Antibody Fv variants against a Streptomyces PqqD family protein

The target is a PqqD family protein from Streptomyces: MPLLQLTERTAFDPADGAGILLGGSQGDYFELNPVATLMLQAALRYDTAEEAVSHLRERIDASEDTLREGLADLTAQLAEKRLAEPGRTPTSSS

The starting Fv, numbered sequentially along each chain, is: VH: QVQLVQSGAEVKKPGASVKVSCKAFGYTFSFYLIHWVRQAPGQGLEWVGWIDPDTGITKYAQKFQGRVTMTRDTSISTAYMELSRLRSDDTAVYYCARDLDPWIIIGMAVWGQGTMVTVSS VL: DIQMTQSPSSVSASVGDRVTIACRASQDIRNMLNWYQQRPGKAPQLLIYAADNLLSGVPSRFSGSGSGTDFTLTINSLQPEDFATYYCQQYRGAPWTFGGGTKLEIK

Computed backbone of the complex, before any changes:
């Protein structure tokens, strides 16, 4: 289960590096900058922040802490816009 | 304090090139797009393009495609715009501006002071 | 290219007045419209993004409205420091285009 899942009505196209998000409750349209596009791709692919950050360090010139904070901030903003939600980490341990 | 500081005014002849610099302070340079916008004397604003400082990916207005090159040096938090084959109607103040948001391309929230480029014979 | 048409091109008003500036897009831009203020000799400053979202620090007398093709910037209770030129700008598609500007003059 990846770190982040798009909401049911949200589509993401990474395009030529500046990706497009379309969706949310009102069919909103957002163009992501290239860094955000890379971060979202990693969040949609990897199960843990550690894996995503390890991947992103090869593509973004920033510290692990900066990448981790950026990933958390992007996740929070997309959730606020109802474009994505955190992937279900094990809920059995609640 | 978030700030963009641009290089000084330039006077050029038709056919020459100009390279304007834009140094960023007070934020993580690689996480925000840098836009370039120009304003001819007494005229409105015209978007030239943007650069993503981390990846180096650019997008230019079609009008400038083939004449503009946007680059950056992340080690000194500086973006550059080079415009070649200058014409008199390229005379303008050239601004760099940081996007509002680290993720979504929205608009130009933090502006440099502008660089006057004058092209005259 | 998406063309942005502003009206009026200039307006004179008194301190305390309510001023309205219109911006029309040549095609649907959803809410993807910004408003900028530019004082003489200065760089522009972003006031409003996404049609109606005020930036932090922008006085509440400024407001934006509209969607689709027709947008409005409103200044309630005009102050002397509001003397400037105002630009709308669409960010739906490149090239990002600005309106021609509206010069606000204080009587």
């Amino acid at each position: 289960m990846p770190l982040l899942q798009l909401t049911e009505r949200t589509a993401f196209d990474p395009a030529d590096g500046a990706g497009i998000l379309l969706g949310g409750s009102q069919g909103d349209y957002f163009e992501l900058n290239p860094v955000a596009t890379l971060m979202l791709q990693a969040a949609l692919r990897y199960d843990t922040a550690e894996e995503a950050v390890s991947h992103l360090r090869e593509r973004i010139d920033a510290s692990e802490d900066t990448l981790r904070e950026g990933l958390a901030d992007l996740t929070a903003q997309l959730a606020e816009k109802r474009l994505a939600e955190p992937g279900r980490t094990p809920t059995s341990s609640s | 304090q978030v700030q963009l500081v641009q290089s000084g005014a330039e006077v050029k002849k038709p056919g020459a090139s100009v390279k304007v610099s834009c140094k960023a302070f007070g934020y993580t340079f690689s996480f925000y797009l840098i836009h370039w916008v120009r304003q001819a004397p007494g005229q409105g604003l015209e978007w030239v393009g943007w650069i993503d400082p981390d990846t180096g990916i650019t997008k230019y207005a079609q009008k400038f495609q083939g004449r503009v090159t946007m680059t950056r040096d992340t080690s000194i938090s500086t973006a550059y715009m080079e415009l070649s084959r200058l014409r008199s109607d390229d005379t303008a103040v050239y601004y760099c501006a940081r996007d509002l948001d680290p993720w979504i391309i929205i608009g130009m929230a933090v502006w440099g002071q502008g660089t006057m480029v004058t092209v005259s014979s | 290219d998406i063309q942005m048409t502003q009206s009026p091109s200039s307006v004179s008003a008194s301190v305390g007045d309510r001023v309205t500036i219109a911006c029309r897009a040549s095609q649907d831009i959803r809410n993807m419209l910004n408003w900028y203020q530019q004082r003489p000799g200065k760089a522009p400053q972003l006031l409003i993004y996404a049609a109606d979202n005020l930036l932090s620090g922008v006085p509440s007398r400024f407001s934006g409205s509209g969607s689709g093709t027709d947008f409005t910037l409103t200044i309630n209770s005009l102050q002397p420091e509001d003397f400037a030129t105002y630009y709308c700008q669409q960010y739906r598609g490149a090239p990002w285009t600005f309106g021609g500007g509206t010069k606000l003059e204080i009587k």

All structures and effects on binding described here are computed predictions, not measurements.

The first mutant carries light-chain A94Y, and predicted binding goes up sharply. The alanine in CDR-L3 has no lasting contact with the target, whereas tyrosine lies against target Glu31 and hydrogen-bonds to it. Heavy-chain Lys59 loses its salt bridge to that glutamate, but the ring and hydroxyl apparently more than compensate. The mutation is carried forward.

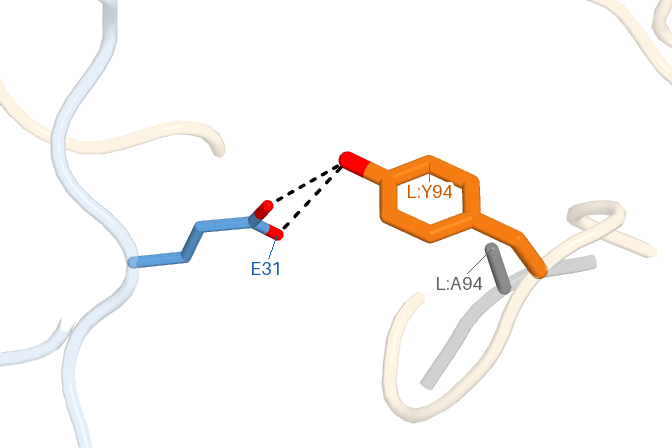
Light-chain A94Y beside target Glu31, with the old side chain in gray, the new one in orange and the target in blue. Throughout, dashed lines are the polar contacts of just the one model drawn; the text goes by what most predictions agree on, which may be fewer bonds.

Heavy-chain L33Y seems to diminish predicted affinity greatly relative to the best design so far. The leucine in CDR-H1 rests against target Asn33. A tyrosine may be too bulky there, but the mutant cannot be placed reliably on the target, so the cause is uncertain. Leucine stays.

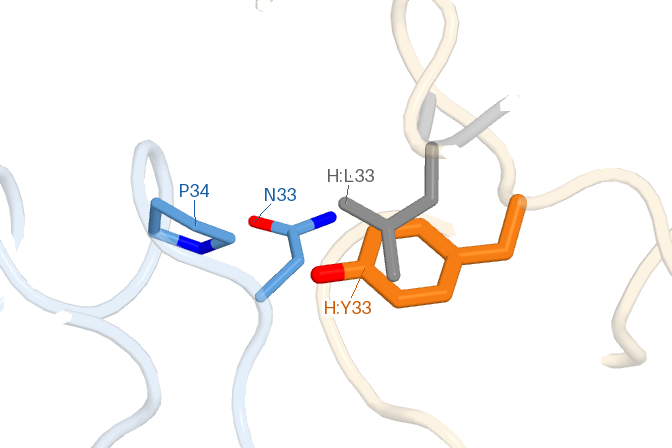
Heavy-chain L33Y with target Asn33 and Pro34.

With heavy-chain L33R/D54E, the complex is predicted to form much less readily. Arginine still meets target Asn33, and the glutamate in CDR-H2 keeps the contacts with target Val35 and Ile60 while hydrogen-bonding to the Asp61 backbone. Heavy-chain Trp50, however, loses touch with target Pro34. A charge in place of leucine may disturb this packing, though the effects of the two mutations cannot be separated. Neither is kept.

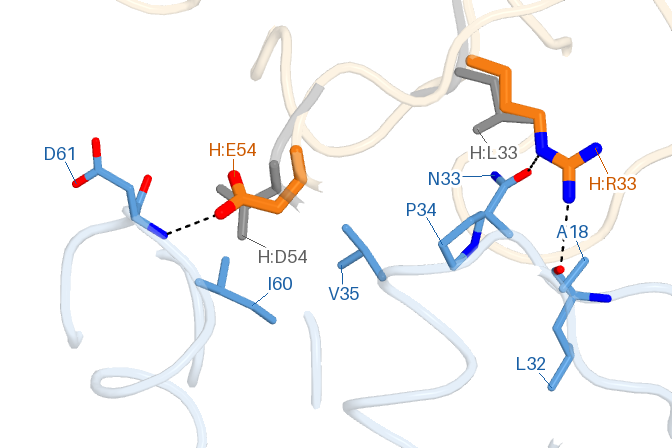
Heavy-chain L33R/D54E with target Asn33, Pro34, Val35, Ile60 and Asp61.

Heavy-chain S30T/W103H strengthens modelled binding to the target. Heavy-chain residue 30 only grazes target Val35 as either serine or threonine. In CDR-H3, histidine preserves the tryptophan's backbone hydrogen bond with target Asn33 and its packing against Ala36 and Leu74, but gives up Met39, Gly70 and Asp73. Heavy-chain Asp101 gains a hydrogen bond to target Gln77. The smaller ring may let the loop settle better, although neither mutation is tested alone. Both are carried forward.

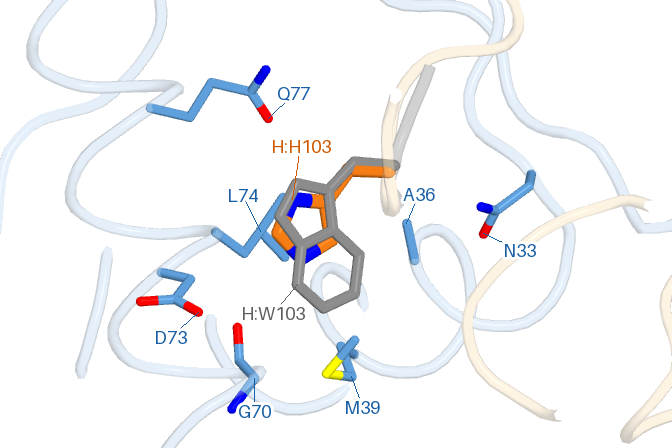
Heavy-chain W103H with target Asn33, Ala36, Met39, Gly70, Asp73, Leu74 and Gln77.

With heavy-chain W50L in place, predicted binding is much weaker than for the best design so far. The tryptophan in CDR-H2 covers target Ala18 and Pro34. Leucine holds neither, and heavy-chain Ile57 also comes away from that proline, suggesting that this nonpolar patch needs the reach of a broad ring. Tryptophan is retained.

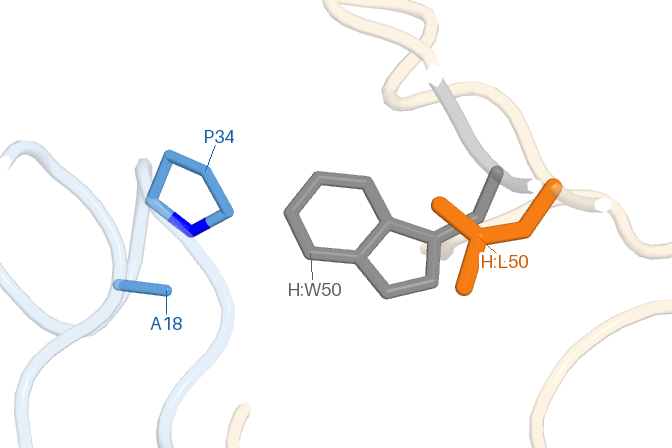
Heavy-chain W50L with target Ala18 and Pro34.

For light-chain R30S, predicted binding stays about level. The arginine in CDR-L1 hydrogen-bonds to the backbone of target Gly27 and lies against Tyr29. Serine loses both contacts, while heavy-chain Ile104 picks up one with target Gln77. The arginine appears to contribute little overall, but the mutation offers no gain and is not adopted.

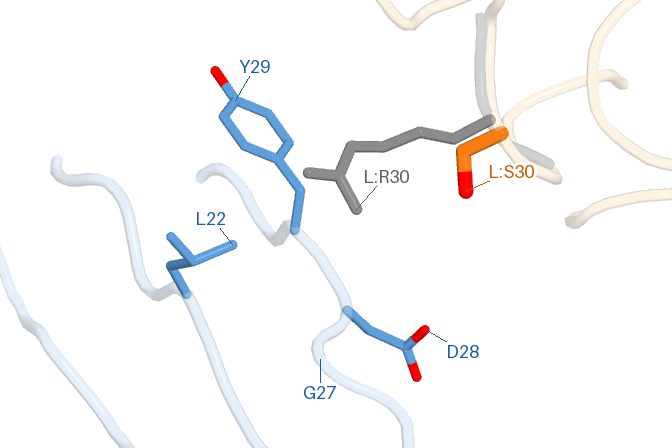
Light-chain R30S with target Leu22, Gly27, Asp28 and Tyr29.

Heavy-chain T55Y appears to lower computed affinity. The threonine in CDR-H2 only brushes target Pro34 and Leu38, while tyrosine packs against target Leu38 and Arg59 and hydrogen-bonds to the latter's backbone. These added contacts do not explain the decline. Threonine stays.

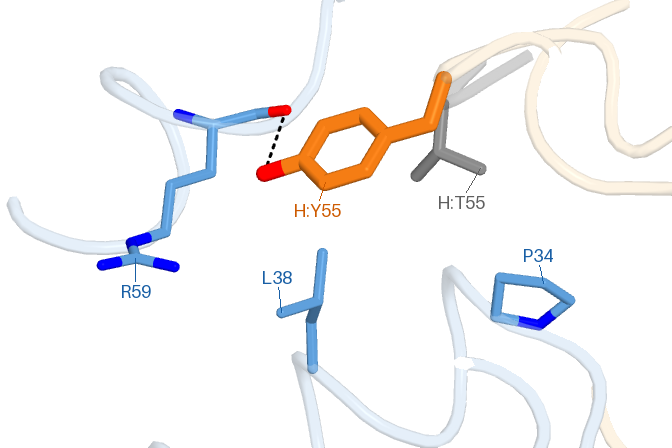
Heavy-chain T55Y with target Pro34, Leu38 and Arg59.

After light-chain Y94L, the complex is expected to form far less readily. Leucine loses both the hydrogen bond and the packing with target Glu31, leaving it as disengaged as the original alanine. Hydrophobic bulk alone seems a poor substitute for a long aromatic side chain that can donate a hydrogen bond to the carboxylate. Tyrosine is retained.

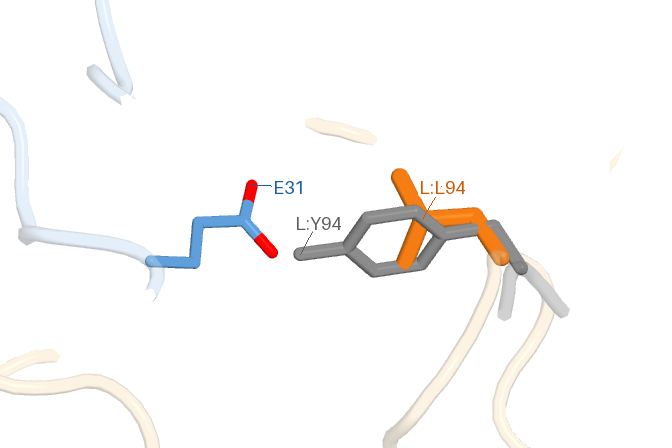
Light-chain Y94L with target Glu31.

Light-chain R30D leaves predicted binding essentially as it is. Like serine, aspartate gives up the arginine's contacts with target Gly27 and Tyr29. Tolerance of even a reversed charge suggests that the interface depends little on this side chain. The mutation is not kept.

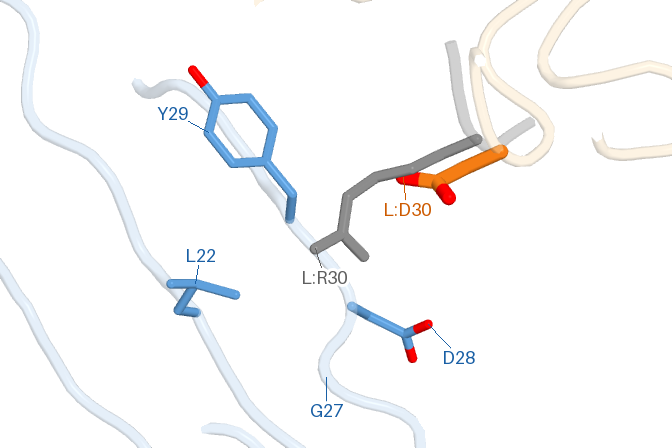
Light-chain R30D with target Leu22, Gly27, Asp28 and Tyr29.

With heavy-chain D54G in place, modelled binding is much stronger than for the best design so far. The aspartate sits against target Val35 and Ile60 and hydrogen-bonds to the Asp61 backbone, whereas glycine bonds to that backbone through its own. Heavy-chain Thr55 now packs against target Val35, heavy-chain framework Thr74 against target Asp61, and light-chain Arg92 against target Tyr29. Removing the side chain probably lets CDR-H2 approach more closely, and may also ease repulsion from target Asp61. The mutation is carried forward.

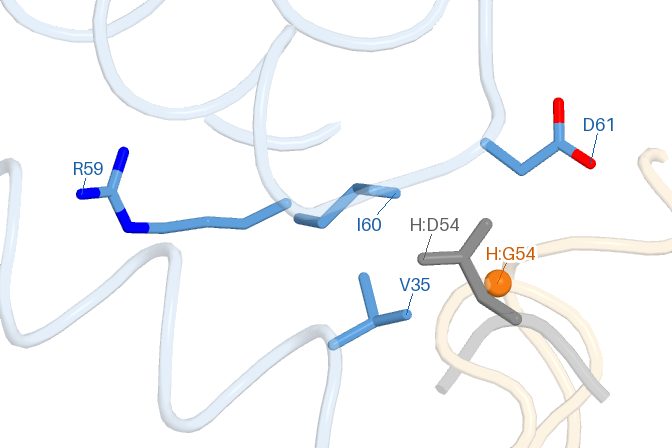
Heavy-chain D54G with target Val35, Arg59, Ile60 and Asp61.

For heavy-chain F31L, computed binding holds roughly steady. The phenylalanine in CDR-H1 contacts target Val35, Thr66 and Gly70, and its backbone hydrogen-bonds to target Asn33. Leucine keeps that bond and the threonine contact, while heavy-chain His103 takes over at target Gly70, which may offset the loss of the ring. Phenylalanine stays.

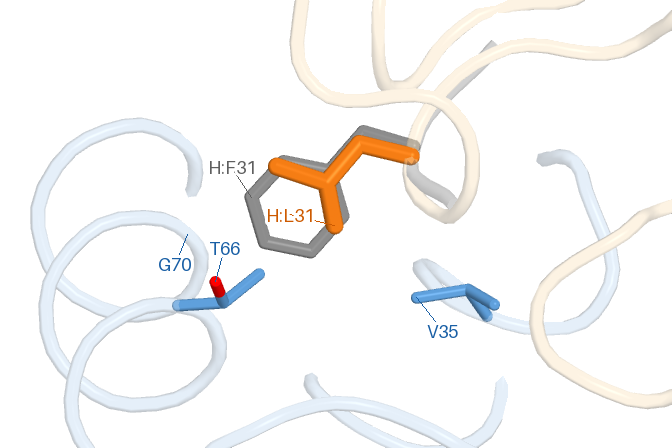
Heavy-chain F31L with target Val35, Thr66 and Gly70.

Heavy-chain I57F seems to leave predicted affinity intact. The isoleucine in CDR-H2 leans on target Pro34, and phenylalanine does the same while also reaching target Gly17. The extra contact with this loop apparently adds little, and the mutation is not adopted.

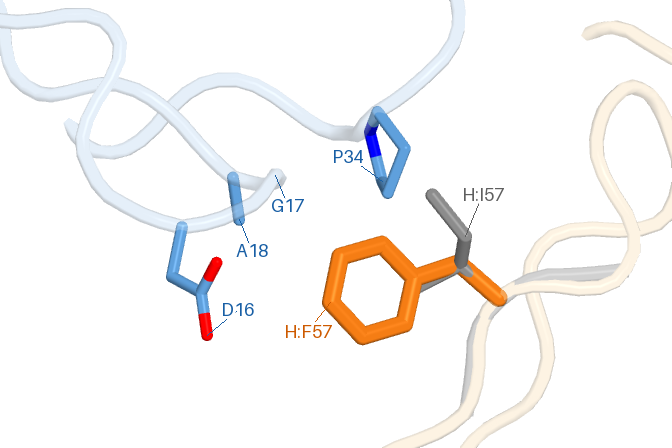
Heavy-chain I57F with target Asp16, Gly17, Ala18 and Pro34.

After heavy-chain I57M, the complex is predicted to form about as readily as before. Methionine likewise keeps the contact with target Pro34 and adds Gly17. Nonpolar side chains of quite different shapes thus seem to cover the proline equally well. Isoleucine remains.

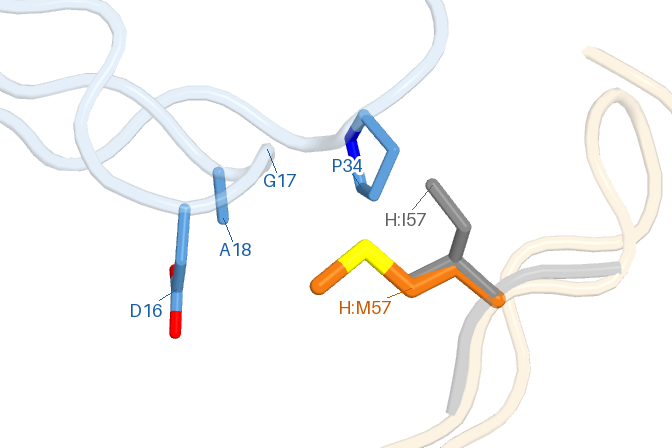
Heavy-chain I57M with target Asp16, Gly17, Ala18 and Pro34.

Heavy-chain I105H weakens modelled binding to the target. The isoleucine in CDR-H3 pairs backbone to backbone with target Glu31 and lies along Glu31, Leu32 and Asn33. Histidine keeps only the glutamate interactions, although heavy-chain Ile104 gains contact with target Leu32. A branched aliphatic side chain probably fits this strand better than a flat, polar ring. Isoleucine is retained.

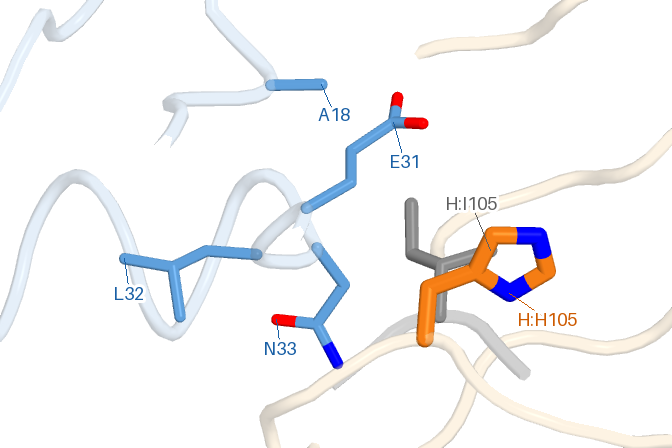
Heavy-chain I105H with target Ala18, Glu31, Leu32 and Asn33.

With heavy-chain F31H/G54K in place, predicted binding is far weaker than for the best design so far. Histidine loses the phenylalanine's packing and backbone hydrogen bond, merely skimming target Asn33. Lysine touches target Val35 and Ile60 but lacks the glycine's backbone bond with Asp61. Heavy-chain Thr55 also leaves target Pro34 and Val35, and heavy-chain Thr74 loses its hydrogen bond to target Asp61. Restoring a side chain plausibly pushes CDR-H2 away, though the histidine may share the blame. Neither mutation is kept.

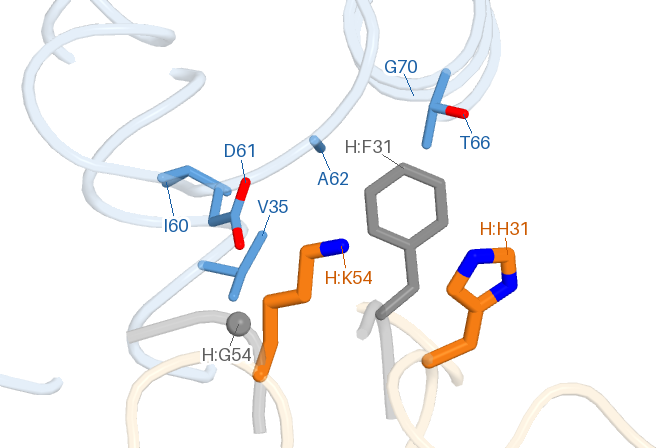
Heavy-chain F31H/G54K with target Val35, Ile60, Asp61, Thr66 and Gly70.

For heavy-chain D101G, predicted binding hardly moves. The aspartate's hydrogen bond to target Gln77 disappears, and the backbone of heavy-chain Pro102 switches its hydrogen bond from target Asn33 to that glutamine. CDR-H3 seems able to rearrange these polar contacts at little cost. Aspartate stays.

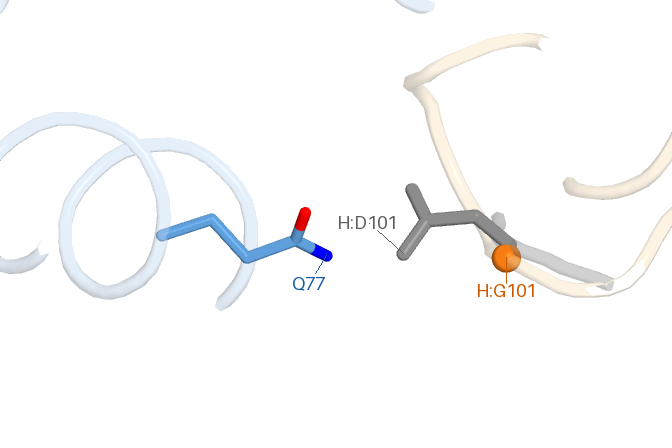
Heavy-chain D101G with target Gln77.

Heavy-chain F31S/D52E appears to leave computed affinity about the same. Serine gives up the phenylalanine's contacts for a light touch on target Asn33 and Thr66. Where the aspartate meets only target Pro34, glutamate also reaches Asn33 and Val35, hydrogen-bonding to the latter's backbone. Heavy-chain His103 gains contact with target Gly70, while heavy-chain Thr55 loses target Pro34 and Val35. The gains and losses may cancel, and neither mutation is adopted.

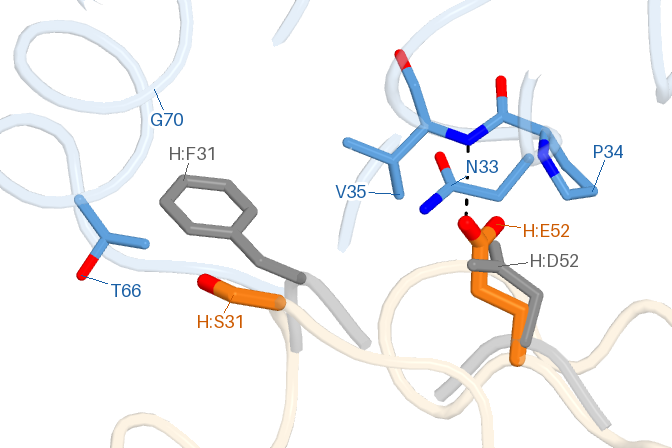
Heavy-chain F31S/D52E with target Asn33, Pro34, Val35, Thr66 and Gly70.

The best design overall combines heavy-chain S30T/D54G/W103H with light-chain A94Y and is predicted, with a confidently modelled interface, to bind far better than the starting Fv.

Its sequence is: VH: QVQLVQSGAEVKKPGASVKVSCKAFGYTFTFYLIHWVRQAPGQGLEWVGWIDPGTGITKYAQKFQGRVTMTRDTSISTAYMELSRLRSDDTAVYYCARDLDPHIIIGMAVWGQGTMVTVSS VL: DIQMTQSPSSVSASVGDRVTIACRASQDIRNMLNWYQQRPGKAPQLLIYAADNLLSGVPSRFSGSGSGTDFTLTINSLQPEDFATYYCQQYRGYPWTFGGGTKLEIK

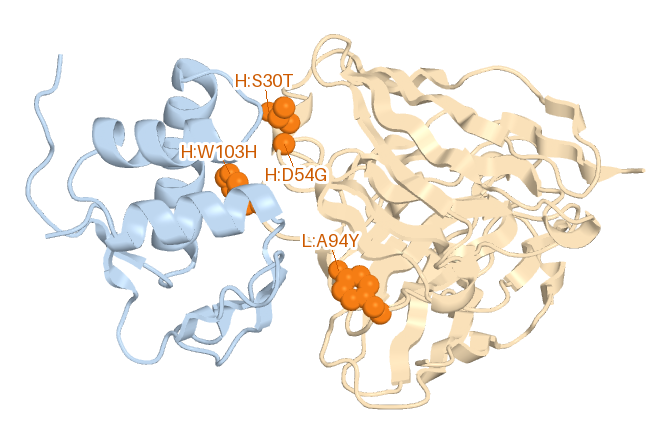
The whole final complex, with the target in pale blue, the binder in pale orange and side chains that differ from the start as orange spheres.

The predictions favor a binder that closely covers the target from Glu31 to Val35. At light-chain position 94 they favor tyrosine, which both packs against target Glu31 and hydrogen-bonds to it. On the heavy chain they favor aliphatic Leu33 and Ile105 around target Asn33, the broad ring of Trp50 over target Ala18 and Pro34, and Gly54 for a close backbone approach to target Asp61. Heavy-chain His103 and Ile105 anchor CDR-H3 through backbone hydrogen bonds, with the histidine's advantage seen only alongside heavy-chain Thr30.

Light-chain position 30 and heavy-chain position 101 tolerate losing their contacts, and heavy-chain positions 31 and 57 accept other nonpolar residues. The predictions argue against alanine or leucine at light-chain position 94 and, on the heavy chain, against tyrosine at 33 or 55, leucine at 50, histidine at 105 and probably charged side chains at 33 or 54. Across these mutants, a close fit appears to matter more for predicted binding than simply touching more of the target.